Substitutions in a minibinder against a dockerin domain-containing protein

The target is a dockerin domain-containing protein from Ammoniphilus sp. CFH 90114.

Target sequence: MEQALLTVRFKVLDSASGEVSITPEEGKIRLANSHNQPIPIEISPYRFTVVASETVTGSVYLPSTHHLKNLSQFSVKMYHENGSLVGETTTNEKGQYNLRAPMNGSYTVEAWREGYKKAQASVNTKETKVAPGMVVYVGDFNEDDKINTEDIVKIARSFEKSPLNELSIFDVDANGQIDLYDVVAVARNFLK

Starting binder: QINFNFSYSEEGIEELRKLVRKIATKKGYPEDVIKGLIKIYVKLFEAFKDEPELFNLWLNDLAQ

Predicted structure:
């Protein structure tokens, strides 16, 4: 494989769809060697299919047992039913997100933030452009997709201390201390 | 599942502390973790007087 001579970038418009063909104009491309002699060229069109995109929106929210004023920084990944990653974003402070995805597809959205169990929902954009809301449960600190006493054990060393850097995930209400509220928030999520 | 029934007296709380320490020691946790767990379970016990079934659930999960 040789080195690229030129990179051209295109923006696909939201309403664009169908087959696209990019072909250099015949007679407008010439290559020459170091002795200024013409090099034979072969022009091949580059063809690809564009599927129009649409905006899919959704939200994460906390269970009633957990209070956090800022729901930003949840990673939201959207997968096509064939397993392909089609989009990725993060939530805003209200836990809202939007993603661009090919129209009329079946997708799984997955939300995650450090210290939280992964959440997921399915959306069929033939039926709706709003994904089901995802309840996010804090307390999966060992990332085993379970919330149990093993996660309380991880807090125990730091209980009643101010979080520093990596310990801030245990301060789940962001009040500046790892206190009983944080433990209760985790413990109430057992069995979820 | 064990139905734990500690009193809210100083004697009952001390019995709870001893149980948490015994469980945590058997599981091999270091002392700073054990001290934290004792504080946590005592505070949960006191805070959840109106929901003793939840406290029992949590203590049983530790004991497993």
């Amino acid at each position: 494989m040789e080195q690229a001579l030129l990179t051209v970038r295109f923006k696909v418009l939201d309403s664009a769809s169908g087959e696209v063909s990019i072909t250099p104009e015949e007679g407008k491309i010439r290559l020459a060697n170091s002795h200024n002699q013409p090099i034979p060229i072969e022009i091949s069109p580059y063809r690809f299919t564009v599927v129009a995109s649409e905006t899919v929106t959704g939200s994460v929210y906390l269970p009633s047992t957990h209070h956090l004023k800022n729901l930003s920084q949840f990673s939201v990944k959207m997968y096509h039913e064939n397993g392909s990653l089609v989009g990725e974003t993060t939530t805003n402070e209200k836990g809202q997100y939007n993603l661009r995805a090919p129209m009329n597809g079946s997708y799984t959205v997955e939300a995650w933030r450090e210290g939280y169990k992964k959440a997921q929902a399915s959306v069929n954009t033939k039926e709706t452009k709003v994904a089901p809301g995802m309840v996010v449960y804090v307390g999966d600190f060992n990332e085993d997709d379970k919330i149990n006493t093993e996660d309380i054990v991880k807090i125990a060393r730091s209980f009643e201390k101010s979080p520093l850097n990596e310990l801030s995930i245990f301060d789940v209400d962001a009040n500046g201390q790892i206190d009983l509220y944080d433990v209760v928030a985790v413990a109430r999520n057992f069995l979820k | 599942q064990i139905n734990f029934n500690f009193s809210y007296s100083e004697e009952g709380i001390e019995e709870l502390r001893k149980l948490v320490r015994k469980i945590a020691t058997k599981k091999g946790y270091p002392e700073d973790v054990i001290k934290g767990l004792i504080k946590i379970y005592v505070k949960l016990f006191e805070a959840f007087k109106d929901e003793p079934e939840l406290f029992n659930l949590w203590l049983n999960d530790l004991a497993q």

All structures and changes in binding described here come from computation, not from measurement.

1. Q: What does P30W do in a binder loop? A: Predicted affinity decreases sharply. Pro30 only grazes target Arg157, and the much larger tryptophan does no more, so the contacts leave the loss unexplained. The loop may depend on proline's rigidity. The starting design remains the incumbent, the best so far.

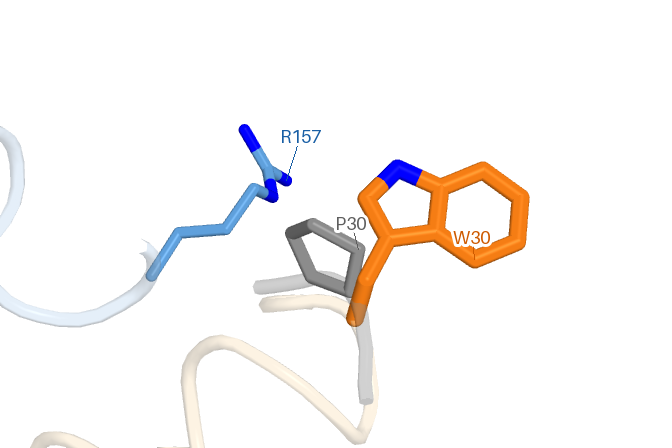
P30W beside target Arg157, with the old side chain in gray, the new one in orange and the target in blue. Only one of the repeated predictions is pictured each time, with dashes for its possible hydrogen bonds; the text counts only contacts that most of the models share.

2. Q: How does L44V/D61E/L62F fare? A: It brings a large predicted loss and is dropped. In helix 2, Leu44 packs against target Leu180 and Val183, whereas the shorter valine just brushes Val183. In helix 3, Glu61 lacks Asp61's hydrogen bonds to target Thr149, and Phe62 hardly reaches that threonine. New packing by binder Phe48, Leu57 and Trp58 does not compensate.

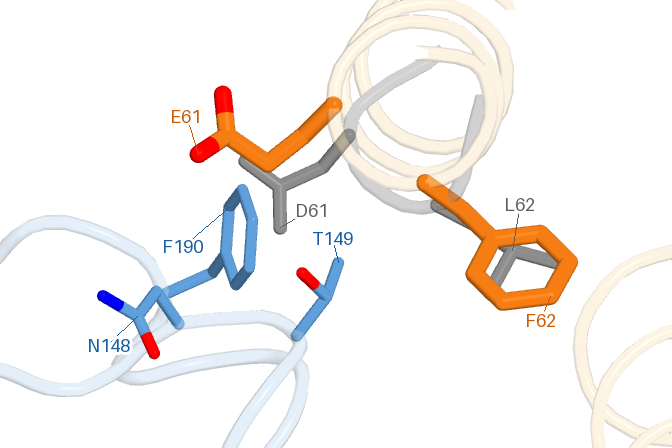
D61E and L62F with target Asn148, Thr149 and Phe190.

3. Q: What follows from P30I/I40F/L62V? A: Binding is predicted to weaken greatly, and the variant cannot be placed confidently on the target. In the incumbent, Ile40 of helix 2 nestles among target Ile152, Ala156, Phe159 and Val183. An aromatic ring may crowd that hydrophobic patch, though the changes to loop residue Pro30 and to Leu62 could also be responsible.

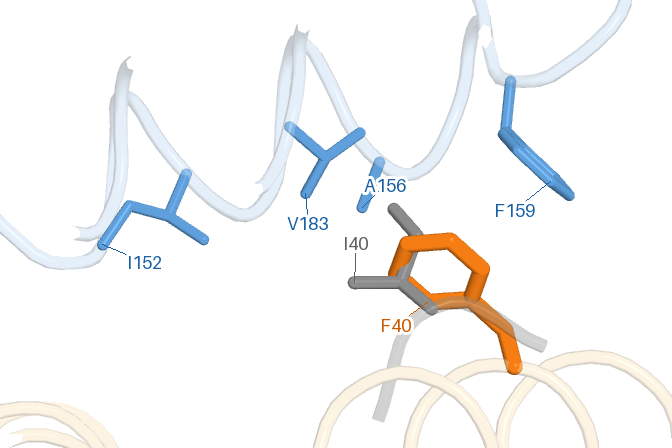
I40F among target Ile152, Ala156, Phe159 and Val183.

4. Q: What is the effect of G36L/Y41F/D61K? A: Predicted affinity falls steeply, with no reliable bound structure. Gly36 in helix 2 lightly touches target Ala156 and Phe159, perhaps leaving little room for leucine. Tyr41, near target Thr149, loses its hydroxyl, and lysine reverses the charge of Asp61, which hydrogen-bonds to that threonine.

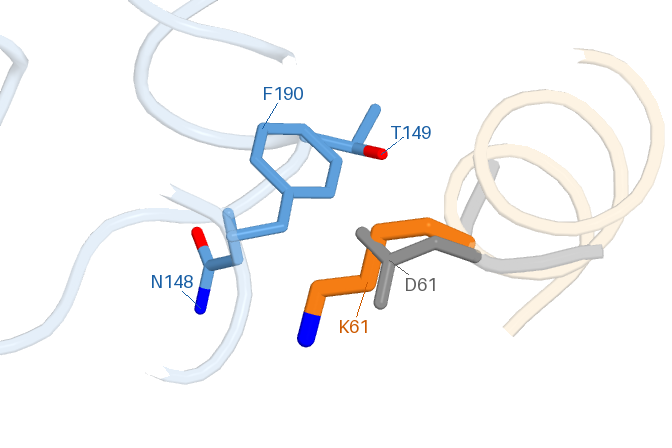
D61K, laid onto the incumbent's pose, with target Asn148, Thr149 and Phe190.

5. Q: How does D32E/K43I/E51D compare with the incumbent? A: The result is a large predicted loss. Three salt bridges disappear: binder Asp32 to target Arg157, Lys43 to target Glu160, and loop residue Glu51 to target Arg188. Ile43 keeps only the packing on target Leu180. Both acidic replacements preserve their charge yet miss their partners, which suggests that side-chain length matters too.

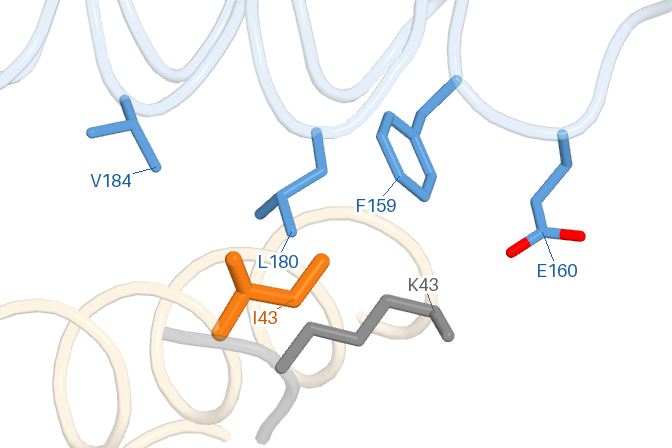
K43I with target Phe159, Glu160, Leu180 and Val184.

6. Q: What happens with K43E/L54V/D61L? A: It is predicted to weaken binding severely, and its position on the target is uncertain. Lys43 in helix 2 pairs with target Glu160, which would probably repel a glutamate. Leu61 cannot make Asp61's side-chain hydrogen bonds, while Leu54 in helix 3 has only a glancing contact with target Arg188 to lose.

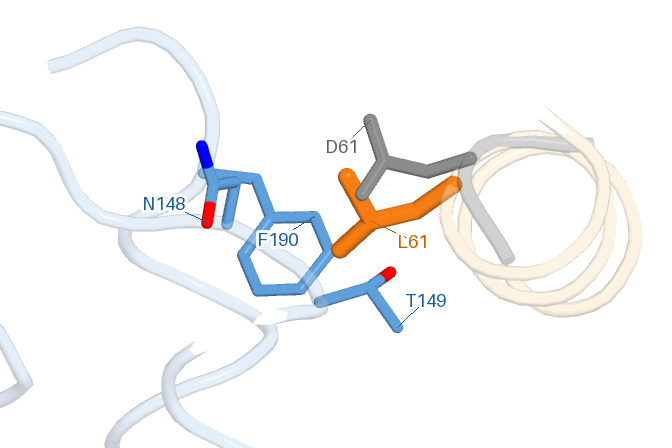
D61L, superimposed on the incumbent's pose, with target Asn148, Thr149 and Phe190.

7. Q: And D32S/A47G/L54Q? A: Predicted affinity decreases greatly, and no dependable pose emerges. Serine lacks the charge that pairs Asp32, in helix 2, with target Arg157. Binder Ala47 and Leu54 scarcely meet the target, but glycine may loosen helix 2 and glutamine may disturb the binder's own packing.

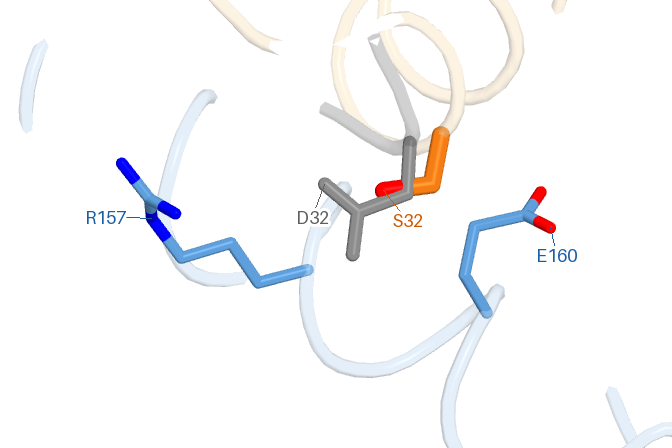
D32S with target Arg157 and Glu160.

8. Q: What comes of D32W/Y41S/E51D? A: A large predicted loss follows, with the complex left poorly defined. Tryptophan cannot form Asp32's salt bridge to target Arg157, and Asp51 may fall short of target Arg188, as in step 5. Tyr41 hardly touches the target, so any cost of losing its ring may lie within the binder.

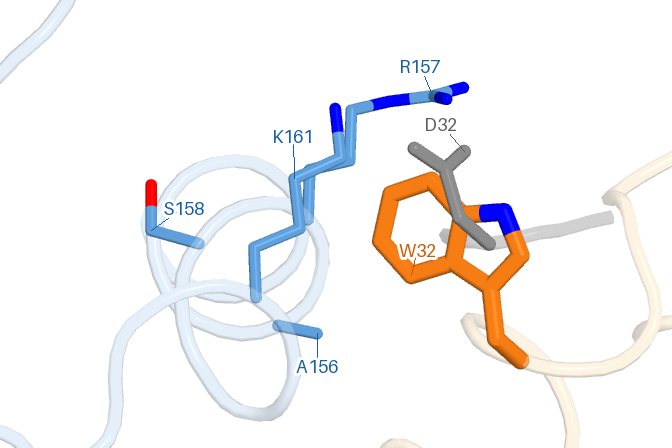
D32W with target Ala156, Arg157, Ser158 and Lys161.

9. Q: What does D32M/K43E/L62M do? A: It is predicted to weaken binding substantially and yields no trustworthy pose. Methionine removes the charge facing target Arg157, and Glu43 would set one acid against another, target Glu160. Disrupting these pairs is a plausible cause, but the replacement of Leu62, beside target Thr149, may contribute.

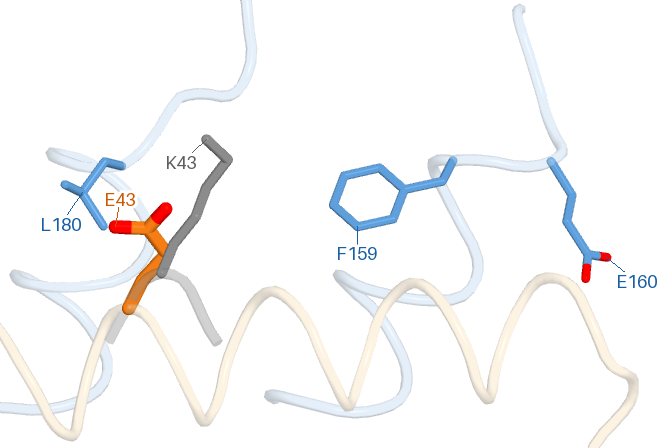
K43E with target Phe159, Glu160 and Leu180.

10. Q: How does D32W/G36D/A47G, all in helix 2, turn out? A: Predicted affinity drops far below the incumbent's, without a credible bound arrangement. Besides removing the acid that pairs with target Arg157, the set puts a charge where Gly36 approaches the nonpolar target residues Ala156 and Phe159. Gly47 may also destabilize the helix.

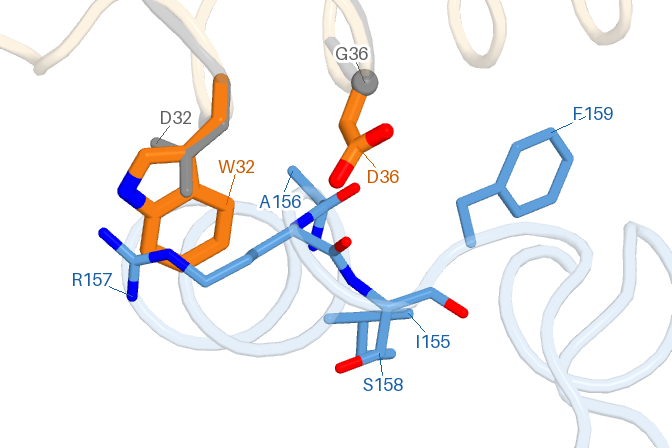
D32W and G36D, laid onto the incumbent's pose, with target Ile155, Ala156, Arg157, Ser158 and Phe159.

11. Q: What is the effect of F48R in helix 2? A: Predicted affinity decreases. Phe48 packs against target Val184 and Arg188. Arginine gives up that packing and brings its positive charge close to Arg188. Because this substitution comes alone, it points directly to a preference for the neutral ring, probably for both packing and electrostatic reasons.

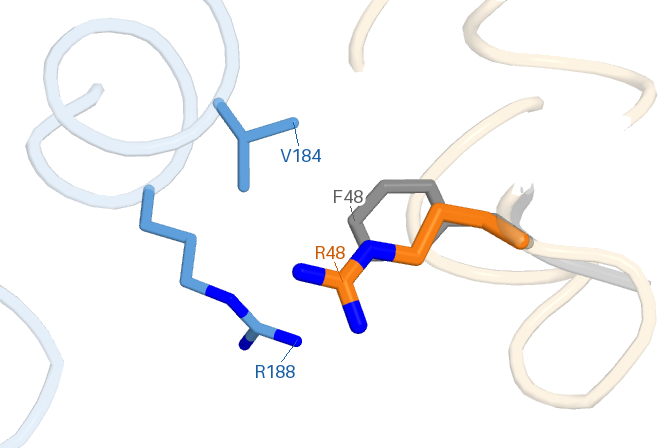
F48R with target Val184 and Arg188.

12. Q: What about Y29V, in a binder loop? A: It gives a predicted loss. Tyr29 rests on target Val153, but valine makes no lasting contact, presumably because it is too short. A new hydrogen bond from binder Tyr41 to target Thr149 does not make up the difference.

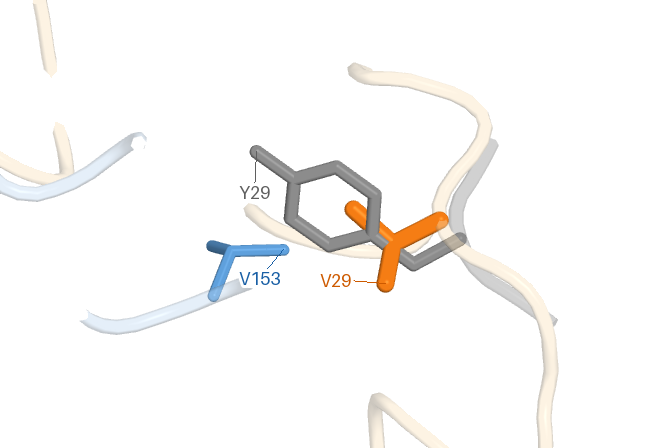
Y29V beside target Val153.

13. Q: How does K43L/L57F/L62E fare? A: Binding is predicted to weaken sharply, and the pose is unresolved. Leucine might mimic Lys43's packing on target Phe159 and Leu180, but cannot pair with target Glu160. In helix 3, Phe57 adds bulk where leucine skims target Leu191, and Glu62 puts a charge in place of nonpolar packing on target Thr149.

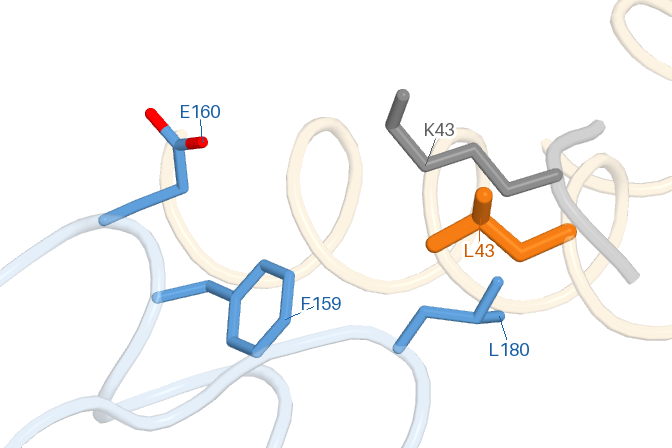
K43L with target Phe159, Glu160 and Leu180.

14. Q: What does L62F do by itself in helix 3? A: Predicted affinity increases, and this variant becomes the incumbent. Phe62 keeps both the packing and the backbone hydrogen bond that Leu62 makes with target Thr149, and binder Lys43 adds packing on target Glu160. The contacts explain little of the gain, though the broader ring may fit better. The loss in step 2 therefore probably involves the accompanying substitutions.

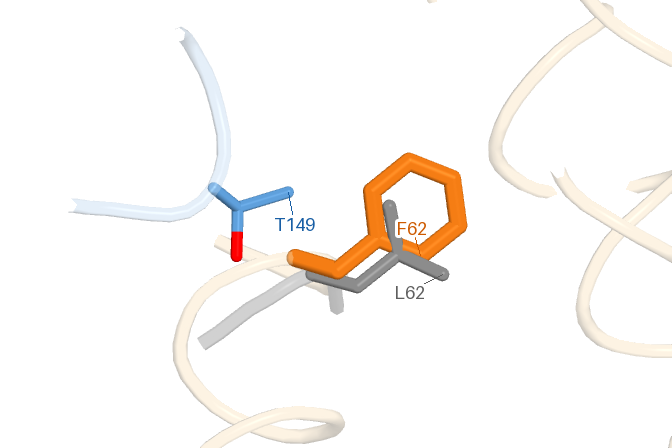
L62F beside target Thr149.

15. Q: What happens when G36V/I40V/W58R is added? A: There is a large predicted loss, and no convincing complex forms in the model. Val36 adds bulk near target Ala156 and Phe159, while Val40 shortens a central hydrophobic side chain. Trp58 in helix 3 packs on target Ala187 and Phe190 and hydrogen-bonds to the Ala187 backbone, and a flexible, charged arginine seems a poor replacement there.

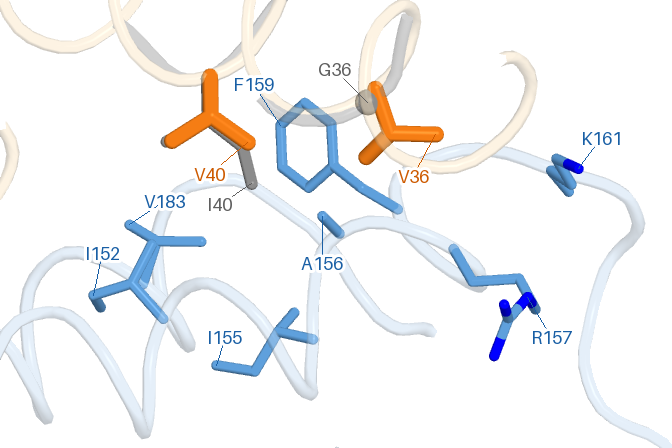
I40V and G36V, laid onto the incumbent's pose, with target Ile152, Ile155, Ala156, Arg157, Phe159, Lys161 and Val183.

16. Q: What follows from D32E/L37Y/L54I? A: Predicted affinity decreases steeply, with the binder's placement in doubt. Leu37 in helix 2 lies against target Val153 and Ala156, where tyrosine may be too bulky. Glu32 may again miss target Arg157, and Ile54 brings a branched side chain less suited to a helix.

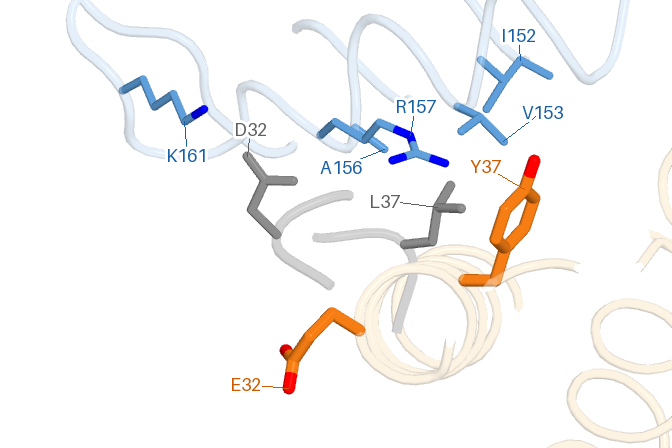
L37Y and D32E with target Ile152, Val153, Ala156, Arg157 and Lys161.

17. Q: How does K39N/K43L/F62M compare? A: It is predicted to weaken binding greatly and has no well-supported pose. Both helix 2 lysines lay their long side chains on target Phe159, and Lys43 also pairs with target Glu160. Asparagine is shorter, leucine is uncharged, and methionine removes the ring adopted in step 14. Their separate costs are unknown.

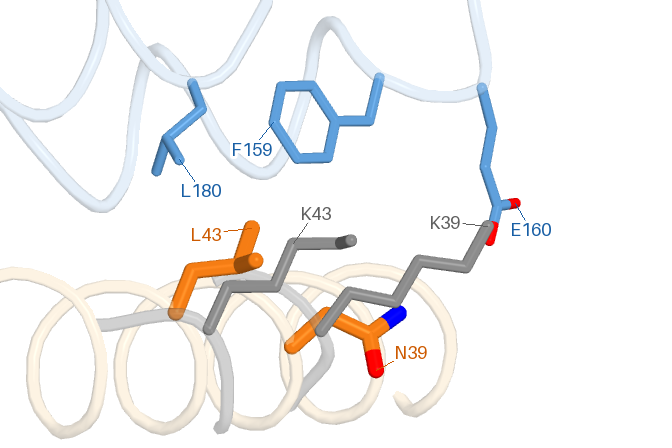
K43L and K39N with target Phe159, Glu160 and Leu180.

18. Q: What does K18E/K22E/D61E do? A: It produces a predicted gain and becomes the incumbent. Binder positions 18 and 22, in helix 1, make no steady target contact before or after. Glu61 only brushes target Thr149, giving up Asp61's hydrogen bonds and its packing on target Phe190. The contacts thus do not explain the gain. A more negative binder might suit target Arg157 and Arg188, but no single substitution can be credited.

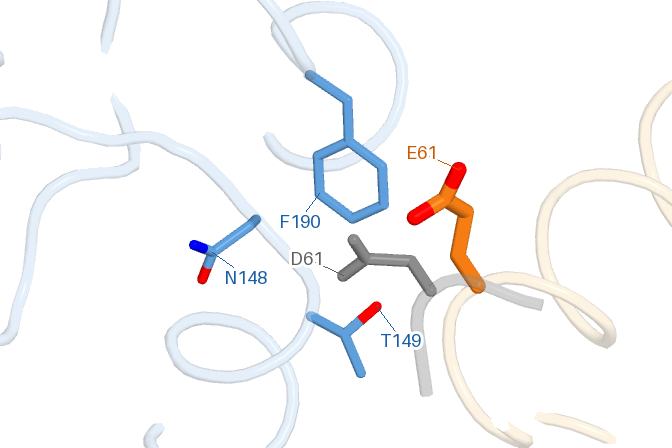
D61E with target Asn148, Thr149 and Phe190.

The best design overall carries K18E/K22E/D61E/L62F, from steps 14 and 18. Its predicted affinity exceeds that of the start, and its interface is modelled with confidence.

Final binder: QINFNFSYSEEGIEELRELVREIATKKGYPEDVIKGLIKIYVKLFEAFKDEPELFNLWLNEFAQ

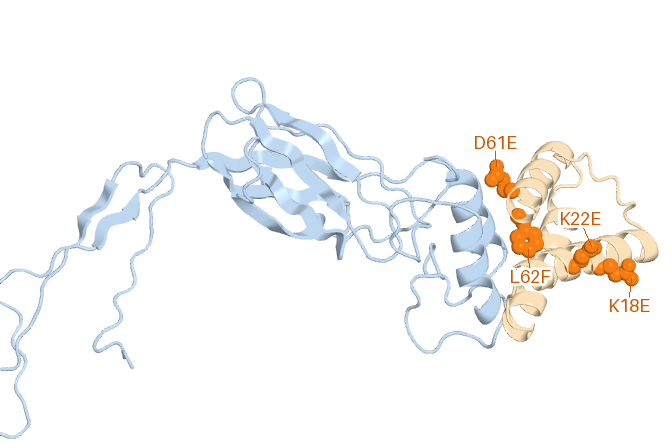
The final complex, with the target in pale blue, the binder in pale orange and the side chains that differ from the start as orange spheres.

For this target, the predictions favor a hydrophobic center flanked by matched charges. Binder Leu37, Ile40 and Leu44 supply medium-sized aliphatic side chains to target Ile152, Val153, Ala156, Phe159, Leu180 and Val183. Aromatic residues surround them: Tyr29 on target Val153, Phe48 on target Val184 and Arg188, Trp58 on target Ala187, Arg188 and Phe190, and Phe62 on target Thr149. Binder Asp32, Lys43 and Glu51 pair with target Arg157, Glu160 and Arg188 respectively, while Val33 packs on Arg157 and Lys39 on target Phe159.

Single substitutions give the clearest guidance, favoring phenylalanine over leucine at binder position 62 and arguing against valine at 29, tryptophan at 30 and arginine at 48. Less certainly, since the evidence comes from combined substitutions, the predictions favor keeping Gly36, leaving the central aliphatic residues at their present size, and preserving both the charge and the length of the three salt-bridging residues. Asp61's hydrogen bonds appear dispensable, at least alongside the other substitutions in the final design.